The binder covers a mostly helical patch on a Clostridium phage tail terminator family protein, where glutamates and a lysine lie beside a few hydrophobic side chains.

Target: MTISEMISAITRKIKDKYPEVTVYKDKVKQGFKTPCFFVTCLNAEQNKVGRDKYDREYLFNVRFHMKEPDRVELLVKGEELQELLQEVRKDKELLRGKELKYEIVDDILQFFASYKQGFIKVEDRGPLMESLDIREGVN

Starting nanobody: QVQLQESGGGLVQPGGSLRLSCAASGTISLSHIAGWYRQAPGKERELVASILTSGTPVYAESVEGRFTISRDNVKNTLYLQMNSLKPEDTAMYYCRDSRTNSWGQGTQVTVSS

Folding the sequences together gives this model.
Amino acid sequence: MTISEMISAITRKIKDKYPEVTVYKDKVKQGFKTPCFFVTCLNAEQNKVGRDKYDREYLFNVRFHMKEPDRVELLVKGEELQELLQEVRKDKELLRGKELKYEIVDDILQFFASYKQGFIKVEDRGPLMESLDIREGVN
Amino acid sequence: QVQLQESGGGLVQPGGSLRLSCAASGTISLSHIAGWYRQAPGKERELVASILTSGTPVYAESVEGRFTISRDNVKNTLYLQMNSLKPEDTAMYYCRDSRTNSWGQGTQVTVSS
Repeated sequence: MTISEMISAITRKIKDKYPEVTVYKDKVKQGFKTPCFFVTCLNAEQNKVGRDKYDREYLFNVRFHMKEPDRVELLVKGEELQELLQEVRKDKELLRGKELKYEIVDDILQFFASYKQGFIKVEDRGPLMESLDIREGVN
Repeated sequence: QVQLQESGGGLVQPGGSLRLSCAASGTISLSHIAGWYRQAPGKERELVASILTSGTPVYAESVEGRFTISRDNVKNTLYLQMNSLKPEDTAMYYCRDSRTNSWGQGTQVTVSS
């Protein structure tokens, strides 16, 4: 699952739960509507965990802006996002969130979630083998 | 899907008390995030009180100290005890289940002087 696919999966879950709230991807636009969400990827890491096995980890941020900020409503929203974004799905791939947390900074809800995907990197395909592209989903 | 039914609203004088109930039924229990909202005529729906995942209650500033949210998980029912009612508490009160984003039909509370 690519970063773009992850952003789309997160955005879809948010839009399905909050159809009345605009969701922006990645860039802050001048004059944006409130209430709204922003969905951004903060970083991506790849780590070798075996001979040909790798883990890819993505850190996402979801920001929520209210027209008139209310701390209690922001707390409830943060709790709701922790439940909503515990898993993301694309086709048959399921990724479970980890280190789900939120905080309120300058009257904006800041939600964070990491998702880890394992894969096997096939770097050399001998002339006697068919090409093999292995994509692995949820741990 | 959870089905929600509020009850316990009515007409009361300022300073009076009411207890709202929200019975949940259907195939699943109330989520661990559930709450009460209200909407006065001409105003937007606003949060009154909610129970967070930890079980900690949170309250809108306008009702803190006067209202108490609680739930009975055996009866699958959410409560709102409203004391020291004021005319500005007049509104339709709605129960909400966060996980399913389900709302009840509402129960009217009217506080008239």

Numbering runs sequentially along each chain, and substitutions always refer to the binder. All structures and binding effects here come from computation, not experiment.

## Mutant 1

Problem: Is S50N/L52F/R96K deleterious to binding?

Solution: Yes, severely, by prediction. In the starting binder, S50 grazes target V76, L52 rests against V76 and E79, and R96 forms a salt bridge with target E80. The mutant has no reliable pose to show which change matters.

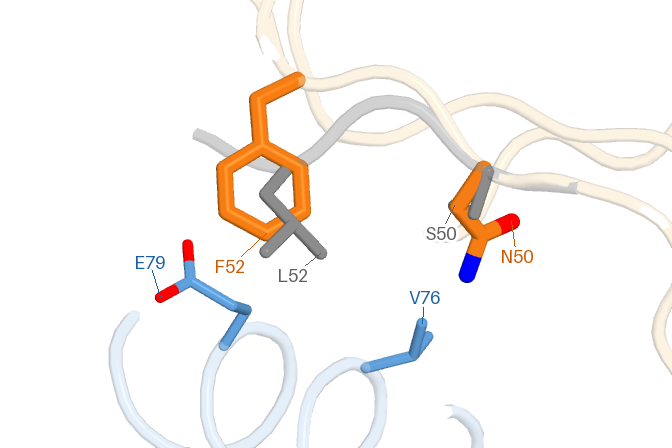
L52F and S50N overlaid on the earlier pose, with old side chains gray, new ones orange, and target V76 and E79 blue. These views use one predicted model apiece and draw its polar contacts as dashes; the text follows the consensus of the predictions, so the two can differ.

## Mutant 2

Problem: Would I regret ordering L52E/T53F/S98D?

Solution: Probably; predicted binding gets much worse. Binder T53 (CDR2) and S98 (CDR3) hydrogen-bond to target E79 and E80, respectively. Both hydroxyls disappear, and the added carboxylates may repel those glutamates.

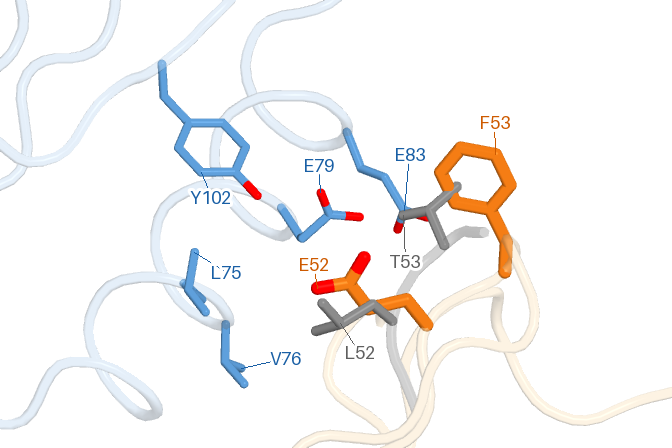
T53F and L52E on the earlier pose, near target V76, E79 and E83.

## Mutant 3

Problem: Assess whether I33N/Y59Q/S98Y is likely to gain or lose affinity.

Solution: It is predicted to lose heavily. Binder I33 (CDR1) lies against target E79 and E80, while binder Y59 only brushes target V72. Asparagine may weaken the packing, and tyrosine may crowd position 98.

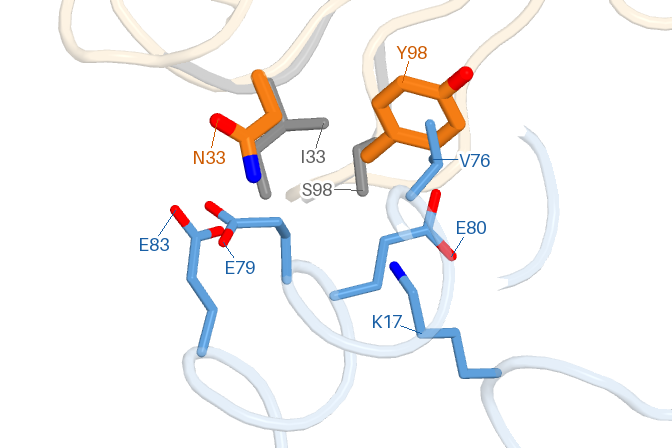
I33N and S98Y on the earlier pose, near target K17, E79 and E80.

## Mutant 4

Problem: If we make I33Y/R96G/S98Y, do we lose affinity?

Solution: Yes, computed affinity falls sharply. All three original residues contact target E80. Glycine cannot keep the salt bridge, and two aromatic rings may not fit nearby.

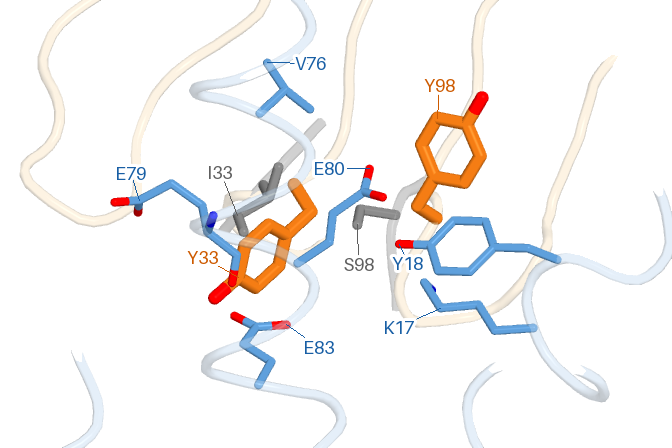
I33Y and S98Y on the earlier pose, near target K17, E79 and E80.

## Mutant 5

Problem: Is I33H/L52R deleterious to binding?

Solution: Yes, the predicted loss is large. Both aliphatic originals press against target E79, suggesting that fit here matters more than added positive charge.

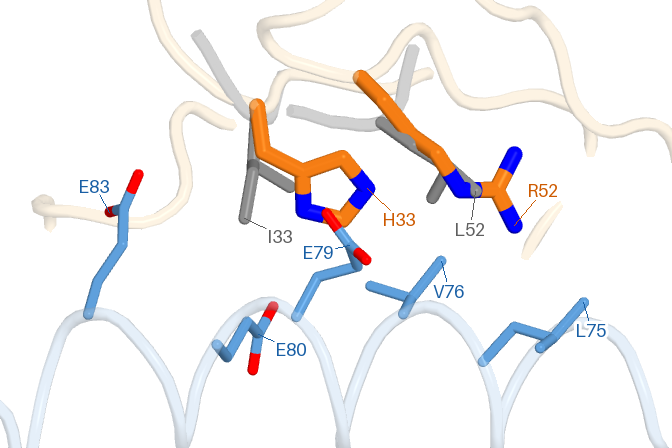
I33H and L52R on the earlier pose, near target V76, E79 and E80.

## Mutant 6

Problem: Is I33L/S50E/Y59D an order I'd regret?

Solution: Probably; modelled binding is far weaker. Binder S50 and Y59 only skim target V76 and V72, but their replacements bring negative charge toward an acidic surface. Leucine may also alter the packing at 33.

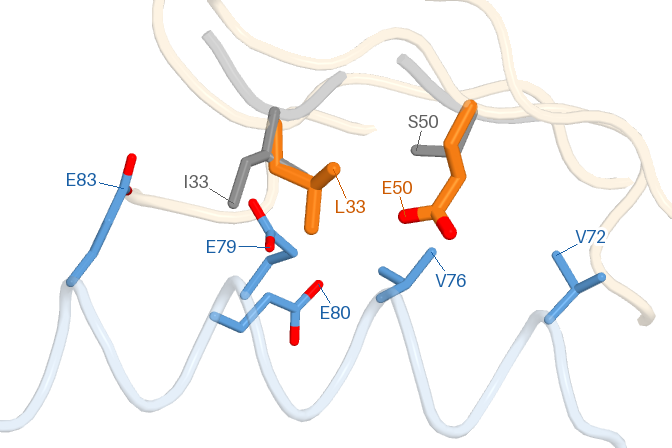
I33L and S50E on the earlier pose, near target V72, V76 and E79.

## Mutant 7

Problem: Is R96K/R99W likely to gain or lose affinity?

Solution: It is expected to lose affinity. Binder R96 pairs with target E80, while R99 has only glancing contact with target K17 and E83. The shorter lysine may pair less well, or tryptophan may be too bulky.

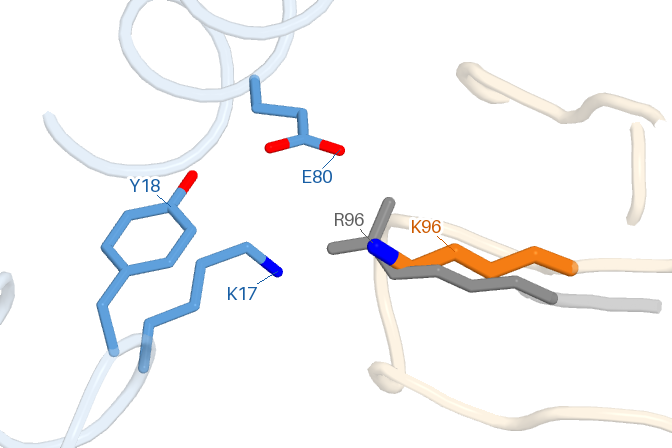
R96K beside target K17, Y18 and E80.

## Mutant 8

Problem: If we make H32K/T53R, do we lose affinity?

Solution: No, predicted affinity rises, and this becomes the running best. Binder R53 keeps the backbone hydrogen bond to target E79, trading threonine's side-chain bond for packing against E79 and Q82. Position 32 loses its hydrogen bond to target E83 and makes no steady contact. Extra positive charge plausibly suits this acidic patch.

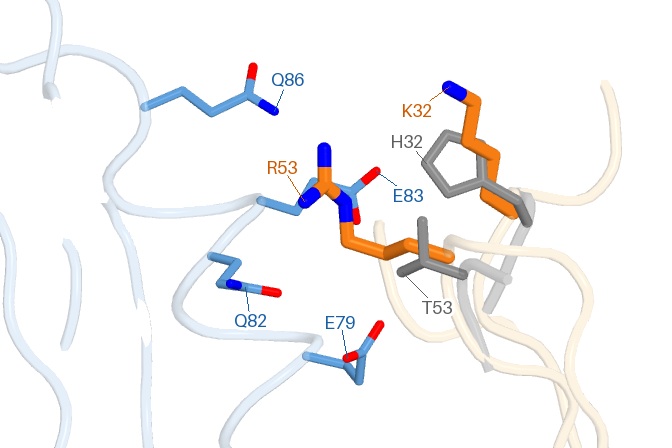
T53R and H32K beside target E79, Q82 and E83.

## Mutant 9

Problem: Is L52Y/R53L/R96Y deleterious to binding?

Solution: Yes, computed binding suffers greatly. Two arginines go, including the partner of target E80, and tyrosine may be too large where binder L52 meets target V76 and E79.

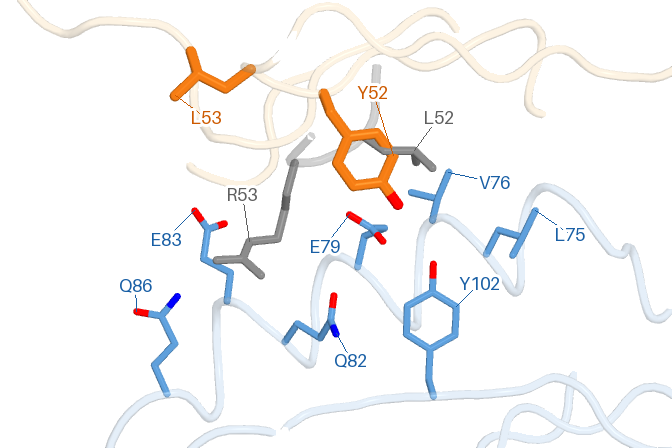
L52Y and R53L on the earlier pose, near target V76, E79 and Q82.

## Mutant 10

Problem: Would I regret ordering Y59N/S98A/N101K?

Solution: Probably; predicted binding drops steeply. Alanine lacks the hydroxyl that binder S98 offers target E80. Binder Y59 and N101 make marginal contacts, although lysine at 101 could repel target K17.

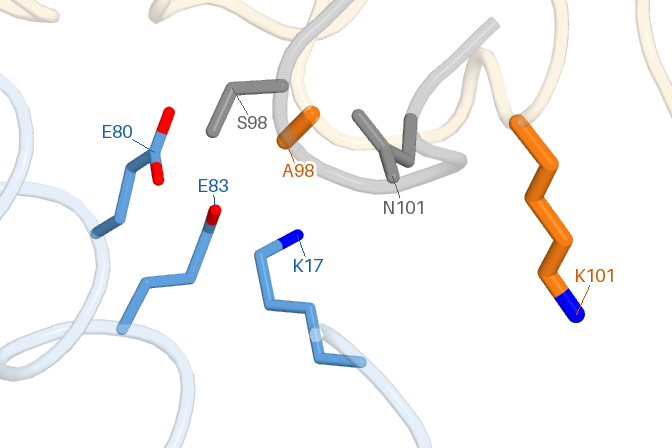
S98A and N101K on the earlier pose, near target K17 and E80.

## Mutant 11

Problem: Assess whether K32H/I33V/R53S gains or loses affinity.

Solution: A large loss is predicted. Both recently added positive charges go, along with arginine's packing against target Q82. Valine may also reach target E79 and E80 less well, but these effects cannot be separated.

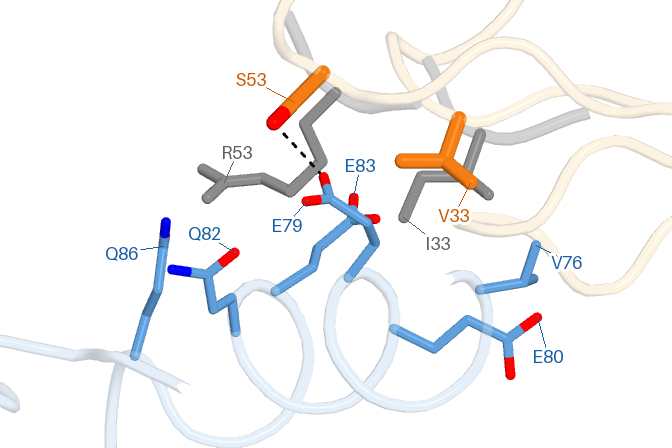
R53S and I33V beside target E79, E80 and Q82.

## Mutant 12

Problem: If we make S50P/V58Q/S98N, do we lose affinity?

Solution: No, modelled affinity improves, and all three substitutions carry forward. Binder P50 settles against target V72 and V76, where serine scarcely reached V76. Q58 exchanges valine's contact with target V72 for packing against L75 and a hydrogen bond to R71. N98 preserves serine's bonds to target K17 and E80.

Elsewhere, binder R53 gains a salt bridge to target E83 and N101 a hydrogen bond to target K17, while binder I33 and L52 lose some packing. Better coverage of the hydrophobic residues may explain the gain.

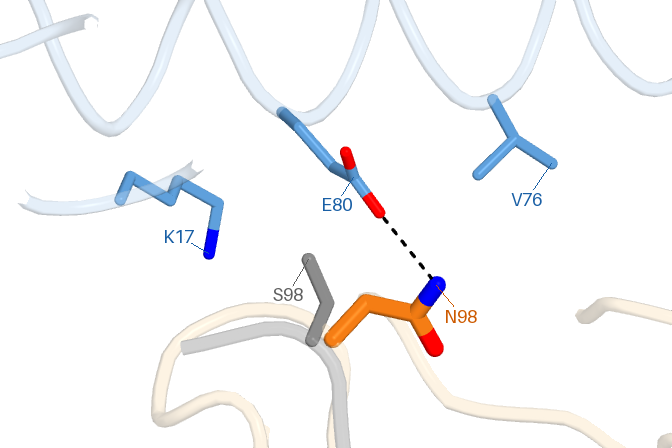
S98N beside target K17, V76 and E80.

## Mutant 13

Problem: Is R53M/N98D/N101S deleterious to binding?

Solution: Yes, strongly so in the prediction. Methionine cannot keep the salt bridge to target E83, aspartate probably repels target E80, and serine may fall short of target K17.

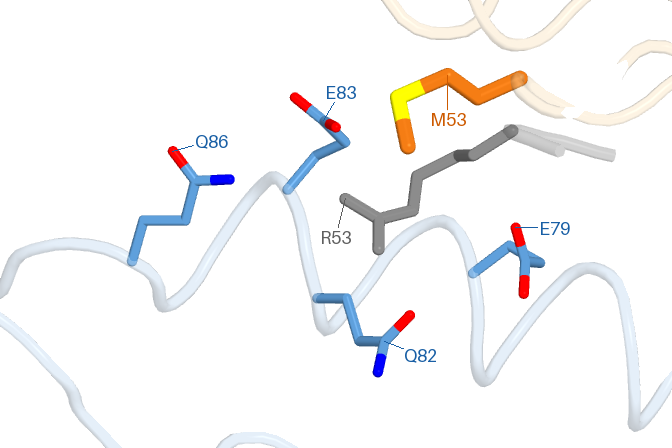
R53M on the earlier pose, near target E79, Q82 and E83.

## Mutant 14

Problem: Is R53Q/N101E something I'd regret ordering?

Solution: Probably; computed binding is much poorer. Binder R53 pairs with target E83, and N101 hydrogen-bonds to target K17. Although glutamate might attract that lysine, both substitutions make the binder more negative, which this surface may disfavor.

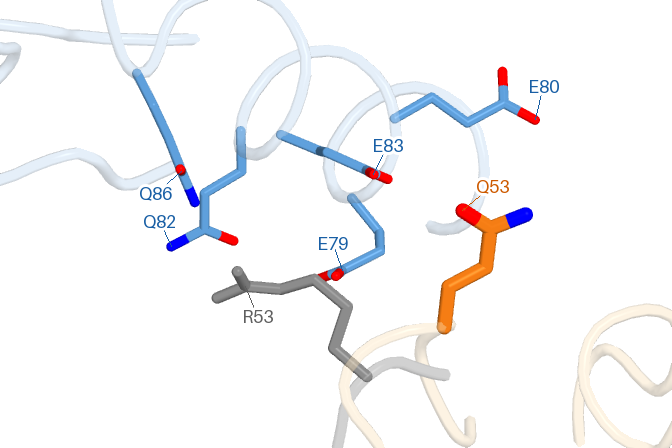
R53Q beside target E79, Q82 and E83.

## Mutant 15

Problem: Is S31N/R53S/R99P likely to gain or lose affinity?

Solution: It is predicted to gain, becoming the running best. Binder S53 gives up target Q82 and E83 but hydrogen-bonds to E79 through both backbone and side chain. Binder K32 now bridges to E83, and P99 leans on E83 while retaining the backbone bond to target K17. Binder I33 gains contact with target V76, Q58 and N101 lose their hydrogen bonds, and position 31 still has no steady contact.

R53S also appeared in mutant 11, so context seems important: here, lysine is available to take over the salt bridge.

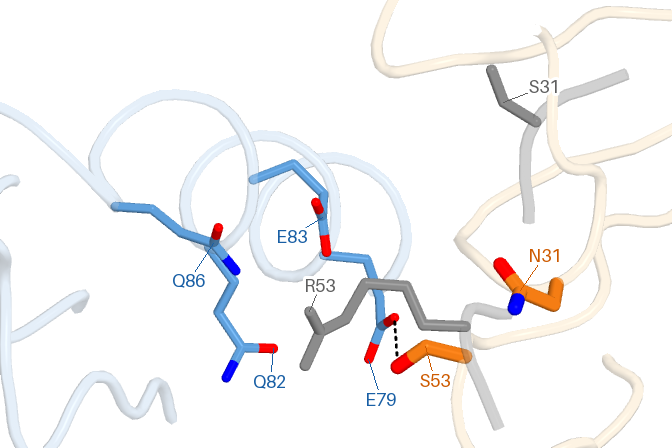
R53S and S31N with target E79, Q82 and E83.

## Mutant 16

Problem: If we make L52D/Q58N/P99K, do we lose affinity?

Solution: Yes, predicted affinity plunges. Aspartate puts negative charge where leucine met target E79. The shorter asparagine may miss target V72 and L75, and proline's packing against target E83 goes too.

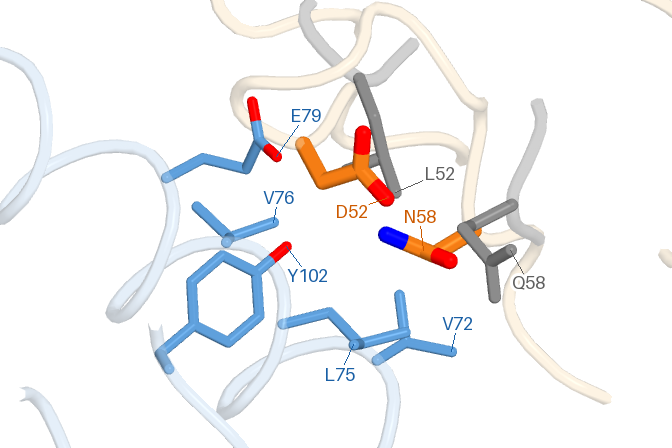
Q58N and L52D on the earlier pose, near target V72, L75 and E79.

## Mutant 17

Problem: Is I33N/L52A/N98E deleterious to binding?

Solution: Yes, the expected damage is large. Binder I33 and L52 together cover target V76, E79 and E80, which their replacements probably do poorly. Glutamate at 98 would also face the like charge of E80.

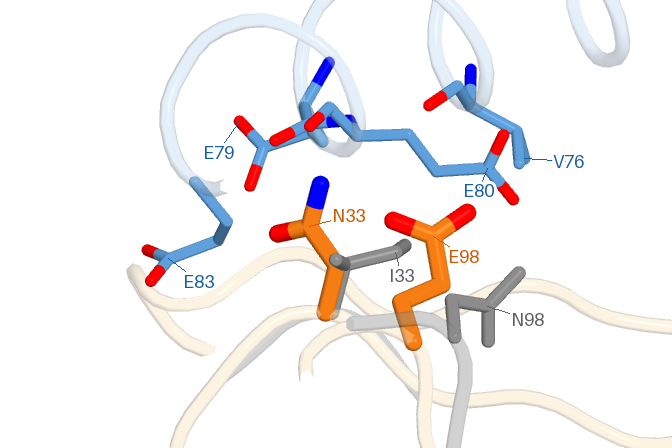
N98E and I33N on the earlier pose, near target V76, E79 and E80.

## Mutant 18

Problem: Would I regret ordering P50S/N98S?

Solution: Probably; modelled binding is far worse. Both substitutions restore starting residues. Serine at 98 previously made the same contacts as asparagine, so losing proline's fit against target V72 and V76 is the likelier cause, though neither is tested alone.

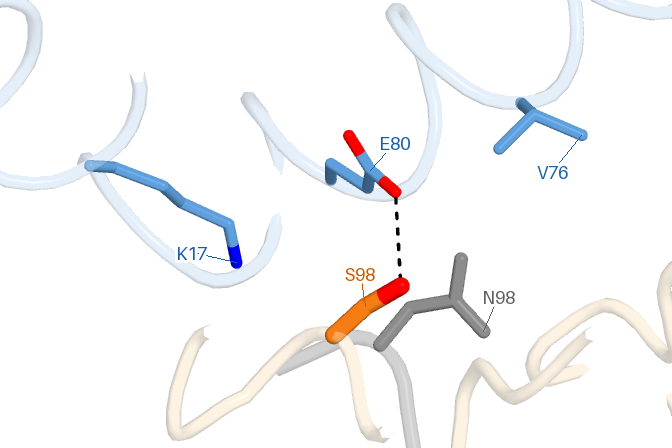
N98S beside target K17, V76 and E80.

## What the target wants

Mutant 15 is the best overall, with far better predicted binding than the start. It carries S31N/H32K/S50P/T53S/V58Q/S98N/R99P.

Final sequence: QVQLQESGGGLVQPGGSLRLSCAASGTISLNKIAGWYRQAPGKERELVAPILSSGTPQYAESVEGRFTISRDNVKNTLYLQMNSLKPEDTAMYYCRDNPTNSWGQGTQVTVSS

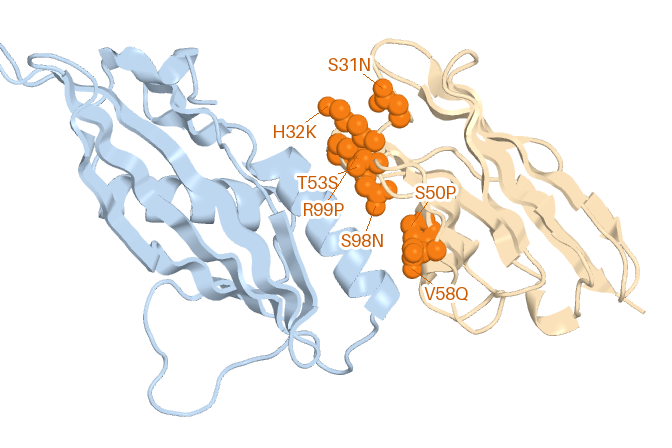
The final complex, with the target pale blue, the binder pale orange, and side chains changed from the start as orange spheres.

The predictions favor nonaromatic packing from binder I33, L47, P50, L52 and Q58 along the target helix from V72 to E80. Beside it, they favor partners for the target's glutamates: binder S53 hydrogen-bonding to E79, R96 and a small neutral hydrogen-bonding residue at 98 for E80, and a positive side chain at 32 or 53 for E83. The binder backbone at 98 and 99 holds target K17.

They disfavor acidic substitutions across this interface, replacements for I33, L52 or R96, and bulk at 98. Because every mutant combines substitutions, these preferences for individual positions remain inferences.